Q: What are the target and the starting design?

A: The target is a YitH acetyltransferase (GNAT) domain-containing protein from an Oscillospiraceae bacterium.

Target sequence: MLEMKPVRNPGLILQLFEKEKIPFSEGCGAFGIAQGETLLGYCLFRMGPAVKMLAIRCEDRFLLDGLLRAALNHSSLSGAAEADFSAISGPMRESLDQLGYFKKEPLPIEWFFSACKPCKGMI

Starting binder: NKKIEEAEKIADELEELGKELKEKVKSGKISKKEAYNELQKAAEEALSELKKILKAPDISPKEYEAARNAKNRAFDVWIHFHVFLQQ

Structure prediction before any mutation:
Amino acid sequence: MLEMKPVRNPGLILQLFEKEKIPFSEGCGAFGIAQGETLLGYCLFRMGPAVKMLAIRCEDRFLLDGLLRAALNHSSLSGAAEADFSAISGPMRESLDQLGYFKKEPLPIEWFFSACKPCKGMI
Amino acid sequence: NKKIEEAEKIADELEELGKELKEKVKSGKISKKEAYNELQKAAEEALSELKKILKAPDISPKEYEAARNAKNRAFDVWIHFHVFLQQ
Repeated sequence: MLEMKPVRNPGLILQLFEKEKIPFSEGCGAFGIAQGETLLGYCLFRMGPAVKMLAIRCEDRFLLDGLLRAALNHSSLSGAAEADFSAISGPMRESLDQLGYFKKEPLPIEWFFSACKPCKGMI
Repeated sequence: NKKIEEAEKIADELEELGKELKEKVKSGKISKKEAYNELQKAAEEALSELKKILKAPDISPKEYEAARNAKNRAFDVWIHFHVFLQQ
């Protein structure tokens, strides 16, 4: 059973931050996509008016959009208006660029969801 | 284009199911738990079918874009349905 939800286990959150070599601080959290007990991907973030994405790990490119859209929705419900991907580098940054996450920087979350990225409205 | 039509139909049907289930929950015809389970099952099936389309060896860039868009529509149905149930 596929699930997209915040990581609620504090020990796991701290493990992920340590794995990514990112200091854990106030407002930090993690969002995951899992199948059963298997974590298929995650992102680490710091809440604010612009939620800052600190790390993103998801080997399955099919699921990456689902992970990110769910995490952005969660952040919006928690008060973020925009998403800041400036901390994301390397191959993941290239992947997000190809997927169109940098069309606006920072990314307005409501805008991102308000128009389904429609094949019929594109170009 | 058959792949584009198939992908859009999958997303359209899931969106319609989401609307139907919201109405059933609001009218008391089905519980929130039953609605979530039905939507989750349908969303996983839709995503499985869209994955097959996206992996087709002869897929064109235009077809890929349409199928990826349909995939994102399917994820959004599921994500927003969860929010609806929180209300």

All structures and effects on binding described here are computed, not measured.

Q: The first trial is V83D. What happens?

A: The modelled interface deteriorates sharply. Val83, on the binder's third helix, rests against the target's Leu77, whereas the aspartate variant has no reliable predicted placement. A charged group is probably a poor partner for that leucine.

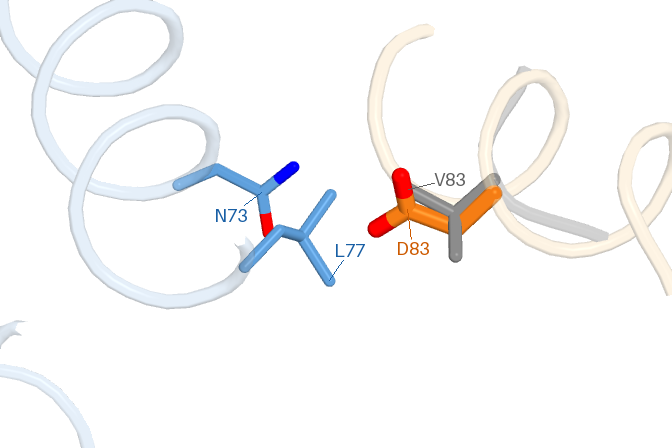
V83D near the target's Asn73 and Leu77, overlaid on the earlier pose, with the old side chain gray, the new one orange and target residues blue. Only one of the repeated predictions is pictured each time, with dashes for its possible hydrogen bonds; the description keeps to bonds found in a majority of the models.

Q: What about D76Y, on the same helix?

A: It causes a severe deterioration. The binder's Asp76 forms a salt bridge with the target's Arg69 and lies against its Phe113. With tyrosine, no dependable complex emerges, plausibly because the negative charge that pairs with the arginine is gone.

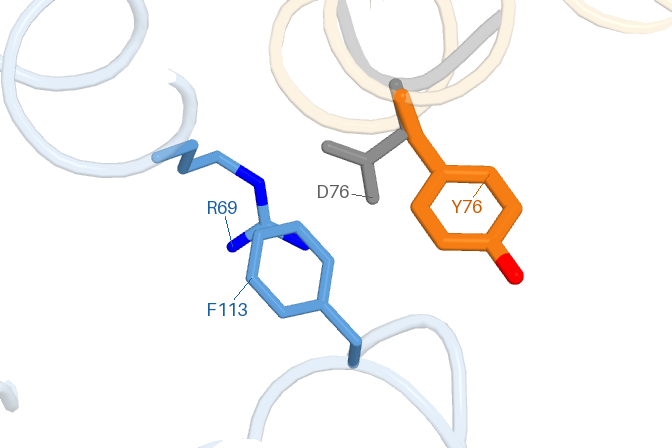
D76Y overlaid on the earlier pose, with the target's Arg69 and Phe113.

Q: How does N72D fare?

A: The modelled interface deteriorates greatly, and the binder's position becomes uncertain. Asn72, also on the third helix, touches the target's Asp65 and Arg69. Aspartate is nearly the same size, which points to chemistry: a spot beside both an acid and a base may suit a neutral amide better than a charge.

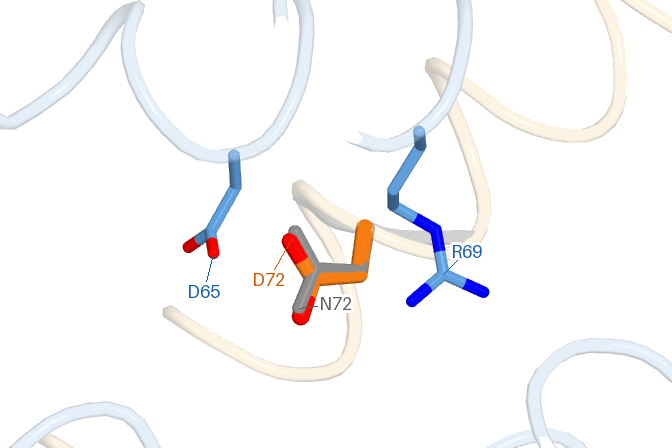
N72D overlaid on the earlier pose, beside the target's Asp65 and Arg69.

Q: And I79F?

A: There is a large deterioration. The binder's Ile79 fits against Arg69, Ala70 and Asn73 on a target helix, but the phenylalanine variant cannot be placed with confidence. Both residues are hydrophobic, so the likely difficulty is fitting a larger, rigid ring against that helix.

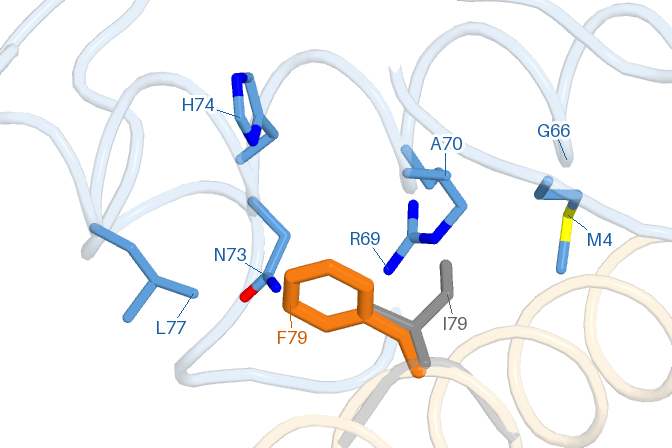
I79F overlaid on the earlier pose, among target residues including Arg69, Ala70 and Asn73.

Q: What comes of R73E together with D76Q?

A: The modelled interface deteriorates markedly, leaving no trustworthy pose. In the running best, the binder's Arg73 touches the target's Cys116, and Asp76 pairs with the target's Arg69. Glutamate reverses one charge and glutamine removes the other. Losing the salt bridge would fit the D76Y result, but either replacement could be responsible.

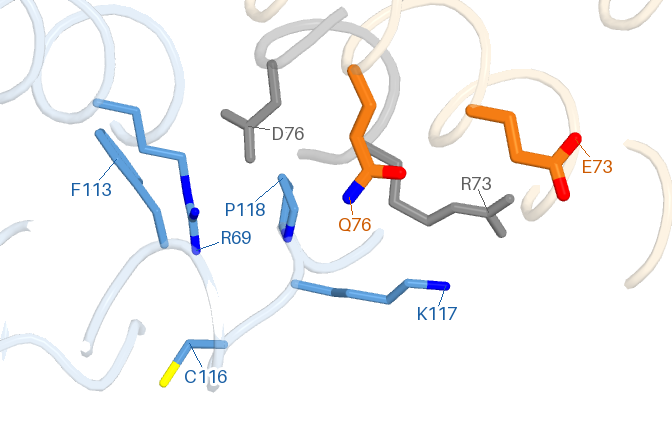
R73E and D76Q with target residues including Arg69, Phe113 and Cys116.

Q: On the binder's second helix, what do E44V and K51N do together?

A: They make the modelled interface deteriorate steeply. The binder's Glu44 lies against the target's Met1 and Leu2 and hydrogen-bonds to the Leu2 backbone. Its Lys51 forms a salt bridge with the target's Asp60 and leans on Phe62. Valine has no side-chain hydrogen bonding and asparagine no charge, but the variant's pose is unresolved, and this trial cannot separate their effects.

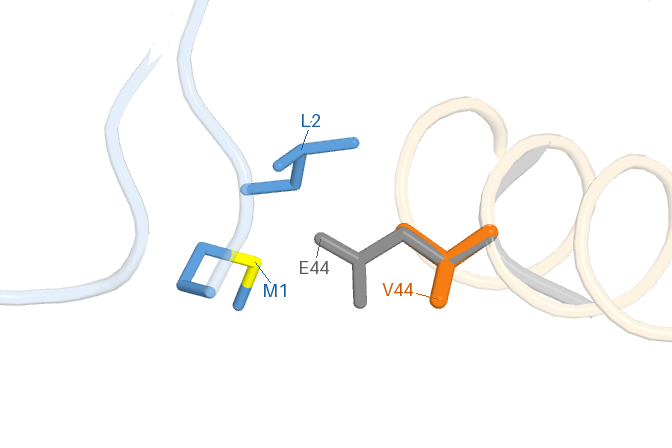
E44V overlaid on the earlier pose, next to the target's Met1 and Leu2.

Q: What is the result of K71Y?

A: Deterioration is severe, with no credible placement of the binder. Lys71, on its third helix, forms a salt bridge with the target's Asp65, hydrogen-bonds to the Phe62 backbone and packs against both residues. Tyrosine presumably cannot reproduce that combination of flexible reach and positive charge.

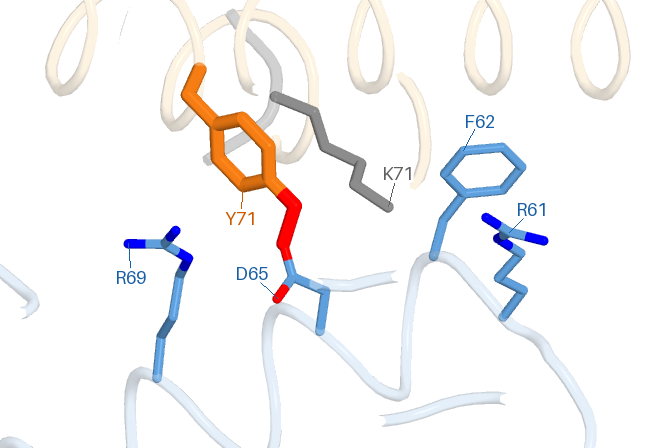
K71Y with the target's Arg61, Phe62, Asp65 and Arg69.

Q: Back at binder position 76, how does D76K do?

A: The modelled interface deteriorates heavily, and no firm pose is found. Lysine puts a positive charge where aspartate pairs with the target's Arg69. Every variant tried here gives up the negative charge, which suggests that the salt bridge matters.

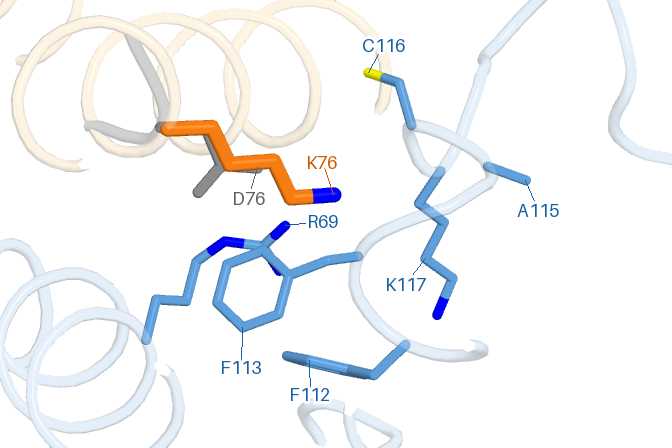
D76K overlaid on the earlier pose, near target residues including Arg69 and Phe113.

Q: What does E15L do, on the binder's first helix?

A: It improves the modelled interface and becomes the running best. Glu15 has no consistent contact with the target, while leucine settles against the target's Pro118 and Cys119. The binder's Lys22 also gains packing on the target's Met122 and hydrogen bonds to the backbones of Met122 and Ile123. A nonpolar side chain seems to help draw the target's C-terminal segment against this helix.

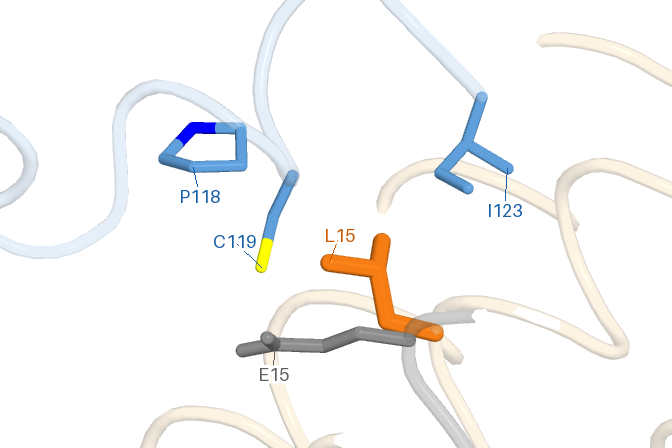
E15L with the target's Pro118, Cys119 and Ile123.

Q: With Leu15 in place, what about N72R?

A: The modelled interface deteriorates drastically. The binder's asparagine sits against the target's Asp65 and Arg69, but the arginine variant has no convincing arrangement. Although arginine could in principle pair with Asp65, it also brings bulk and a like charge close to Arg69, which may outweigh that attraction.

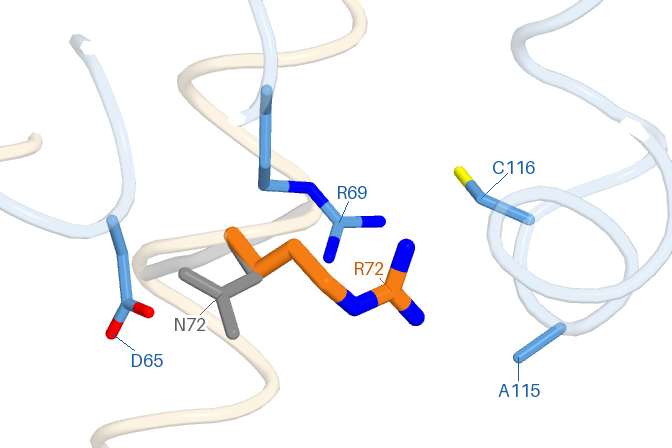
N72R overlaid on the earlier pose, with target residues including Asp65 and Arg69.

Q: How do Q40N and H80F fare together?

A: The modelled interface improves, and both are carried into the running best. On the binder's second helix, the shorter Asn40 keeps glutamine's contact with the target's Met1 but loses the hydrogen bond to the Leu2 backbone. On the third, His80 by now touches the target's Cys119, Lys120 and Ile123; phenylalanine keeps these and adds Phe113. The binder's Val83 also picks up the target's Ile123, while Leu15 loses Cys119. A more hydrophobic ring may suit this largely nonpolar pocket, but neither replacement is tested alone, so neither can take the credit.

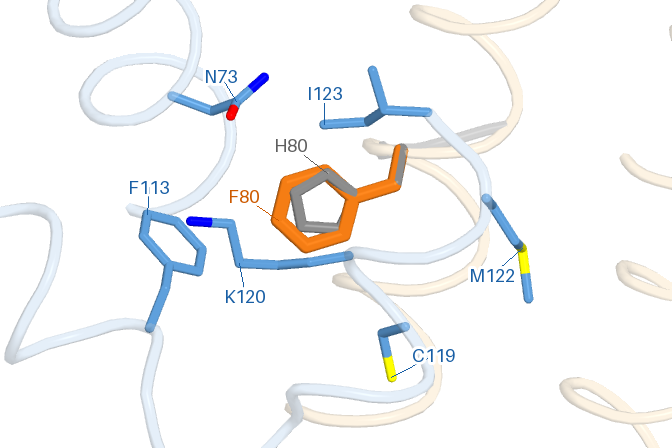
H80F among target residues including Phe113, Cys119, Lys120 and Ile123.

Q: What does N72R do in this new background?

A: Again the deterioration is large. The snug position of the binder's Asn72 beside the target's Asp65 and Arg69 gives way to an uncertain pose, suggesting that the difficulty is local and the changes elsewhere do not relieve it.

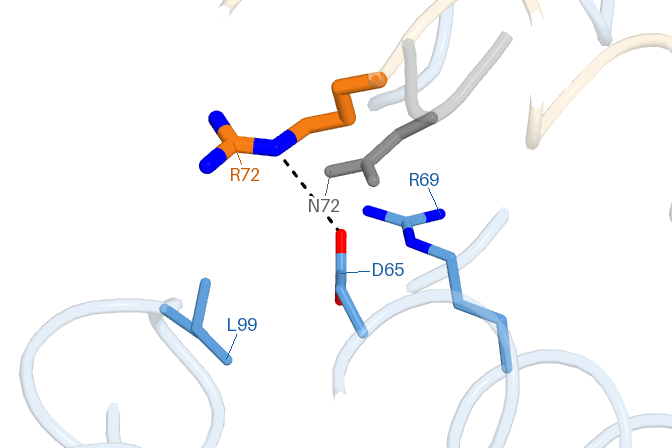
N72R with the target's Asp65, Arg69 and Leu99.

Q: And N72K?

A: With lysine, the modelled interface also deteriorates sharply, and the complex cannot be reliably predicted. Charges of both signs have now fared poorly at this binder position, consistent with a preference for something compact and neutral beside the target's Asp65 and Arg69.

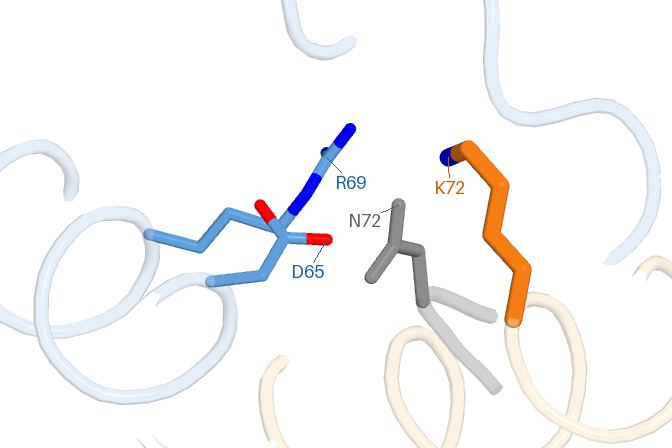
N72K beside the target's Asp65 and Arg69.

Q: What follows from W78M, on the binder's third helix?

A: An improvement in the modelled interface, so Met78 joins the running best. Tryptophan touches the target's Leu2 and Met4, and methionine keeps only Met4. Elsewhere, the binder's Asn40 gains a hydrogen bond to the target's Leu2 backbone, and Asp76 gains contact with its Cys116. A slimmer, flexible side chain may let the surfaces settle together, though the local contacts alone do not explain the gain.

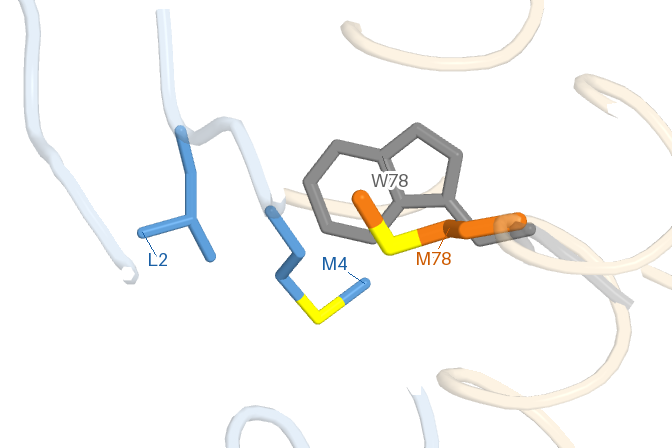
W78M with the target's Leu2 and Met4.

Q: What about L47W combined with N72Y?

A: The modelled interface deteriorates greatly. Leu47, on the binder's second helix, packs against the target's Phe62, and Asn72 against its Asp65 and Arg69; neither new ring holds a lasting contact. The binder also loses the Lys71 hydrogen bond to the target's Phe62, the Phe75 contact with its Leu63, and the Met78 contact with its Met4. Added bulk may displace the binder, but the effect cannot be assigned to either replacement.

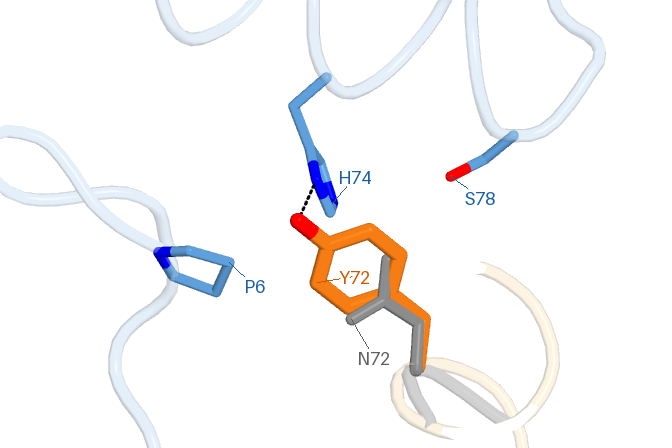
N72Y with the old binder overlaid on the new pose, showing the target's Pro6, His74 and Ser78.

Q: How does E44V do on its own?

A: The modelled interface is essentially unchanged, and the running best keeps Glu44. Valine only grazes the target's Leu2, giving up glutamate's backbone hydrogen bond and its contact with Met1, so those interactions appear dispensable here. That casts suspicion on K51N in the earlier pair, although the background has since changed.

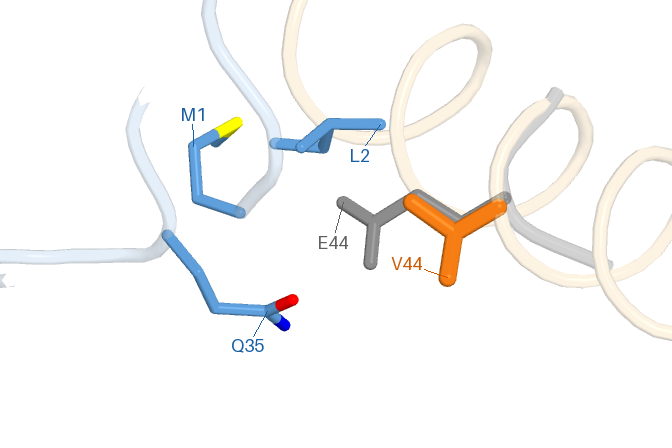
E44V with the target's Met1, Leu2 and Gln35.

Q: Which design is best overall?

A: The one carrying E15L, Q40N, W78M and H80F. Its modelled interface is greatly improved over the start and is predicted with confidence.

Final binder: NKKIEEAEKIADELLELGKELKEKVKSGKISKKEAYNELNKAAEEALSELKKILKAPDISPKEYEAARNAKNRAFDVMIFFHVFLQQ

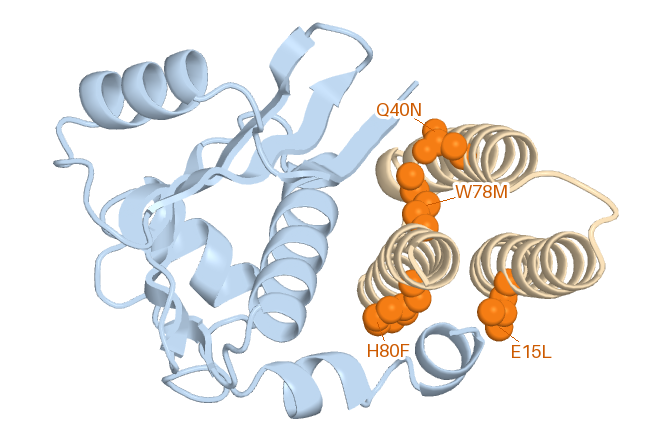
The whole final complex, with the target pale blue, the binder pale orange and side chains that differ from the start as orange spheres.

Q: What does this target want from a binder?

A: The predictions favor a close-fitting third helix with well-matched charges: Lys71 and Arg68 toward the target's Asp65, Asp76 toward its Arg69, and a small, neutral Asn72 beside both. The binder's Phe75 and Ile79 supply hydrophobic packing on the same target helix. On the binder's second helix, Leu47, Lys51 and Leu54 cover the target's Phe62, with Lys51 also pairing with Asp60. Arg68, Phe75 and Leu54 are never varied, so their roles rest on contacts alone.

At the target's C-terminal end, the predictions favor nonpolar binder side chains: Leu15 against Pro118 and Met122, and possibly Phe80 against Phe113, Cys119 and Ile123, with Lys22 hydrogen-bonding to the nearby backbone. Near the target's N-terminus, flexible methionine is preferred to tryptophan at binder position 78, while position 44 tolerates valine.

In the binder, the predictions argue against a charge at 72, losing the acid at 76, tyrosine at 71, phenylalanine at 79, aspartate at 83, and large rings at 47 and 72 together.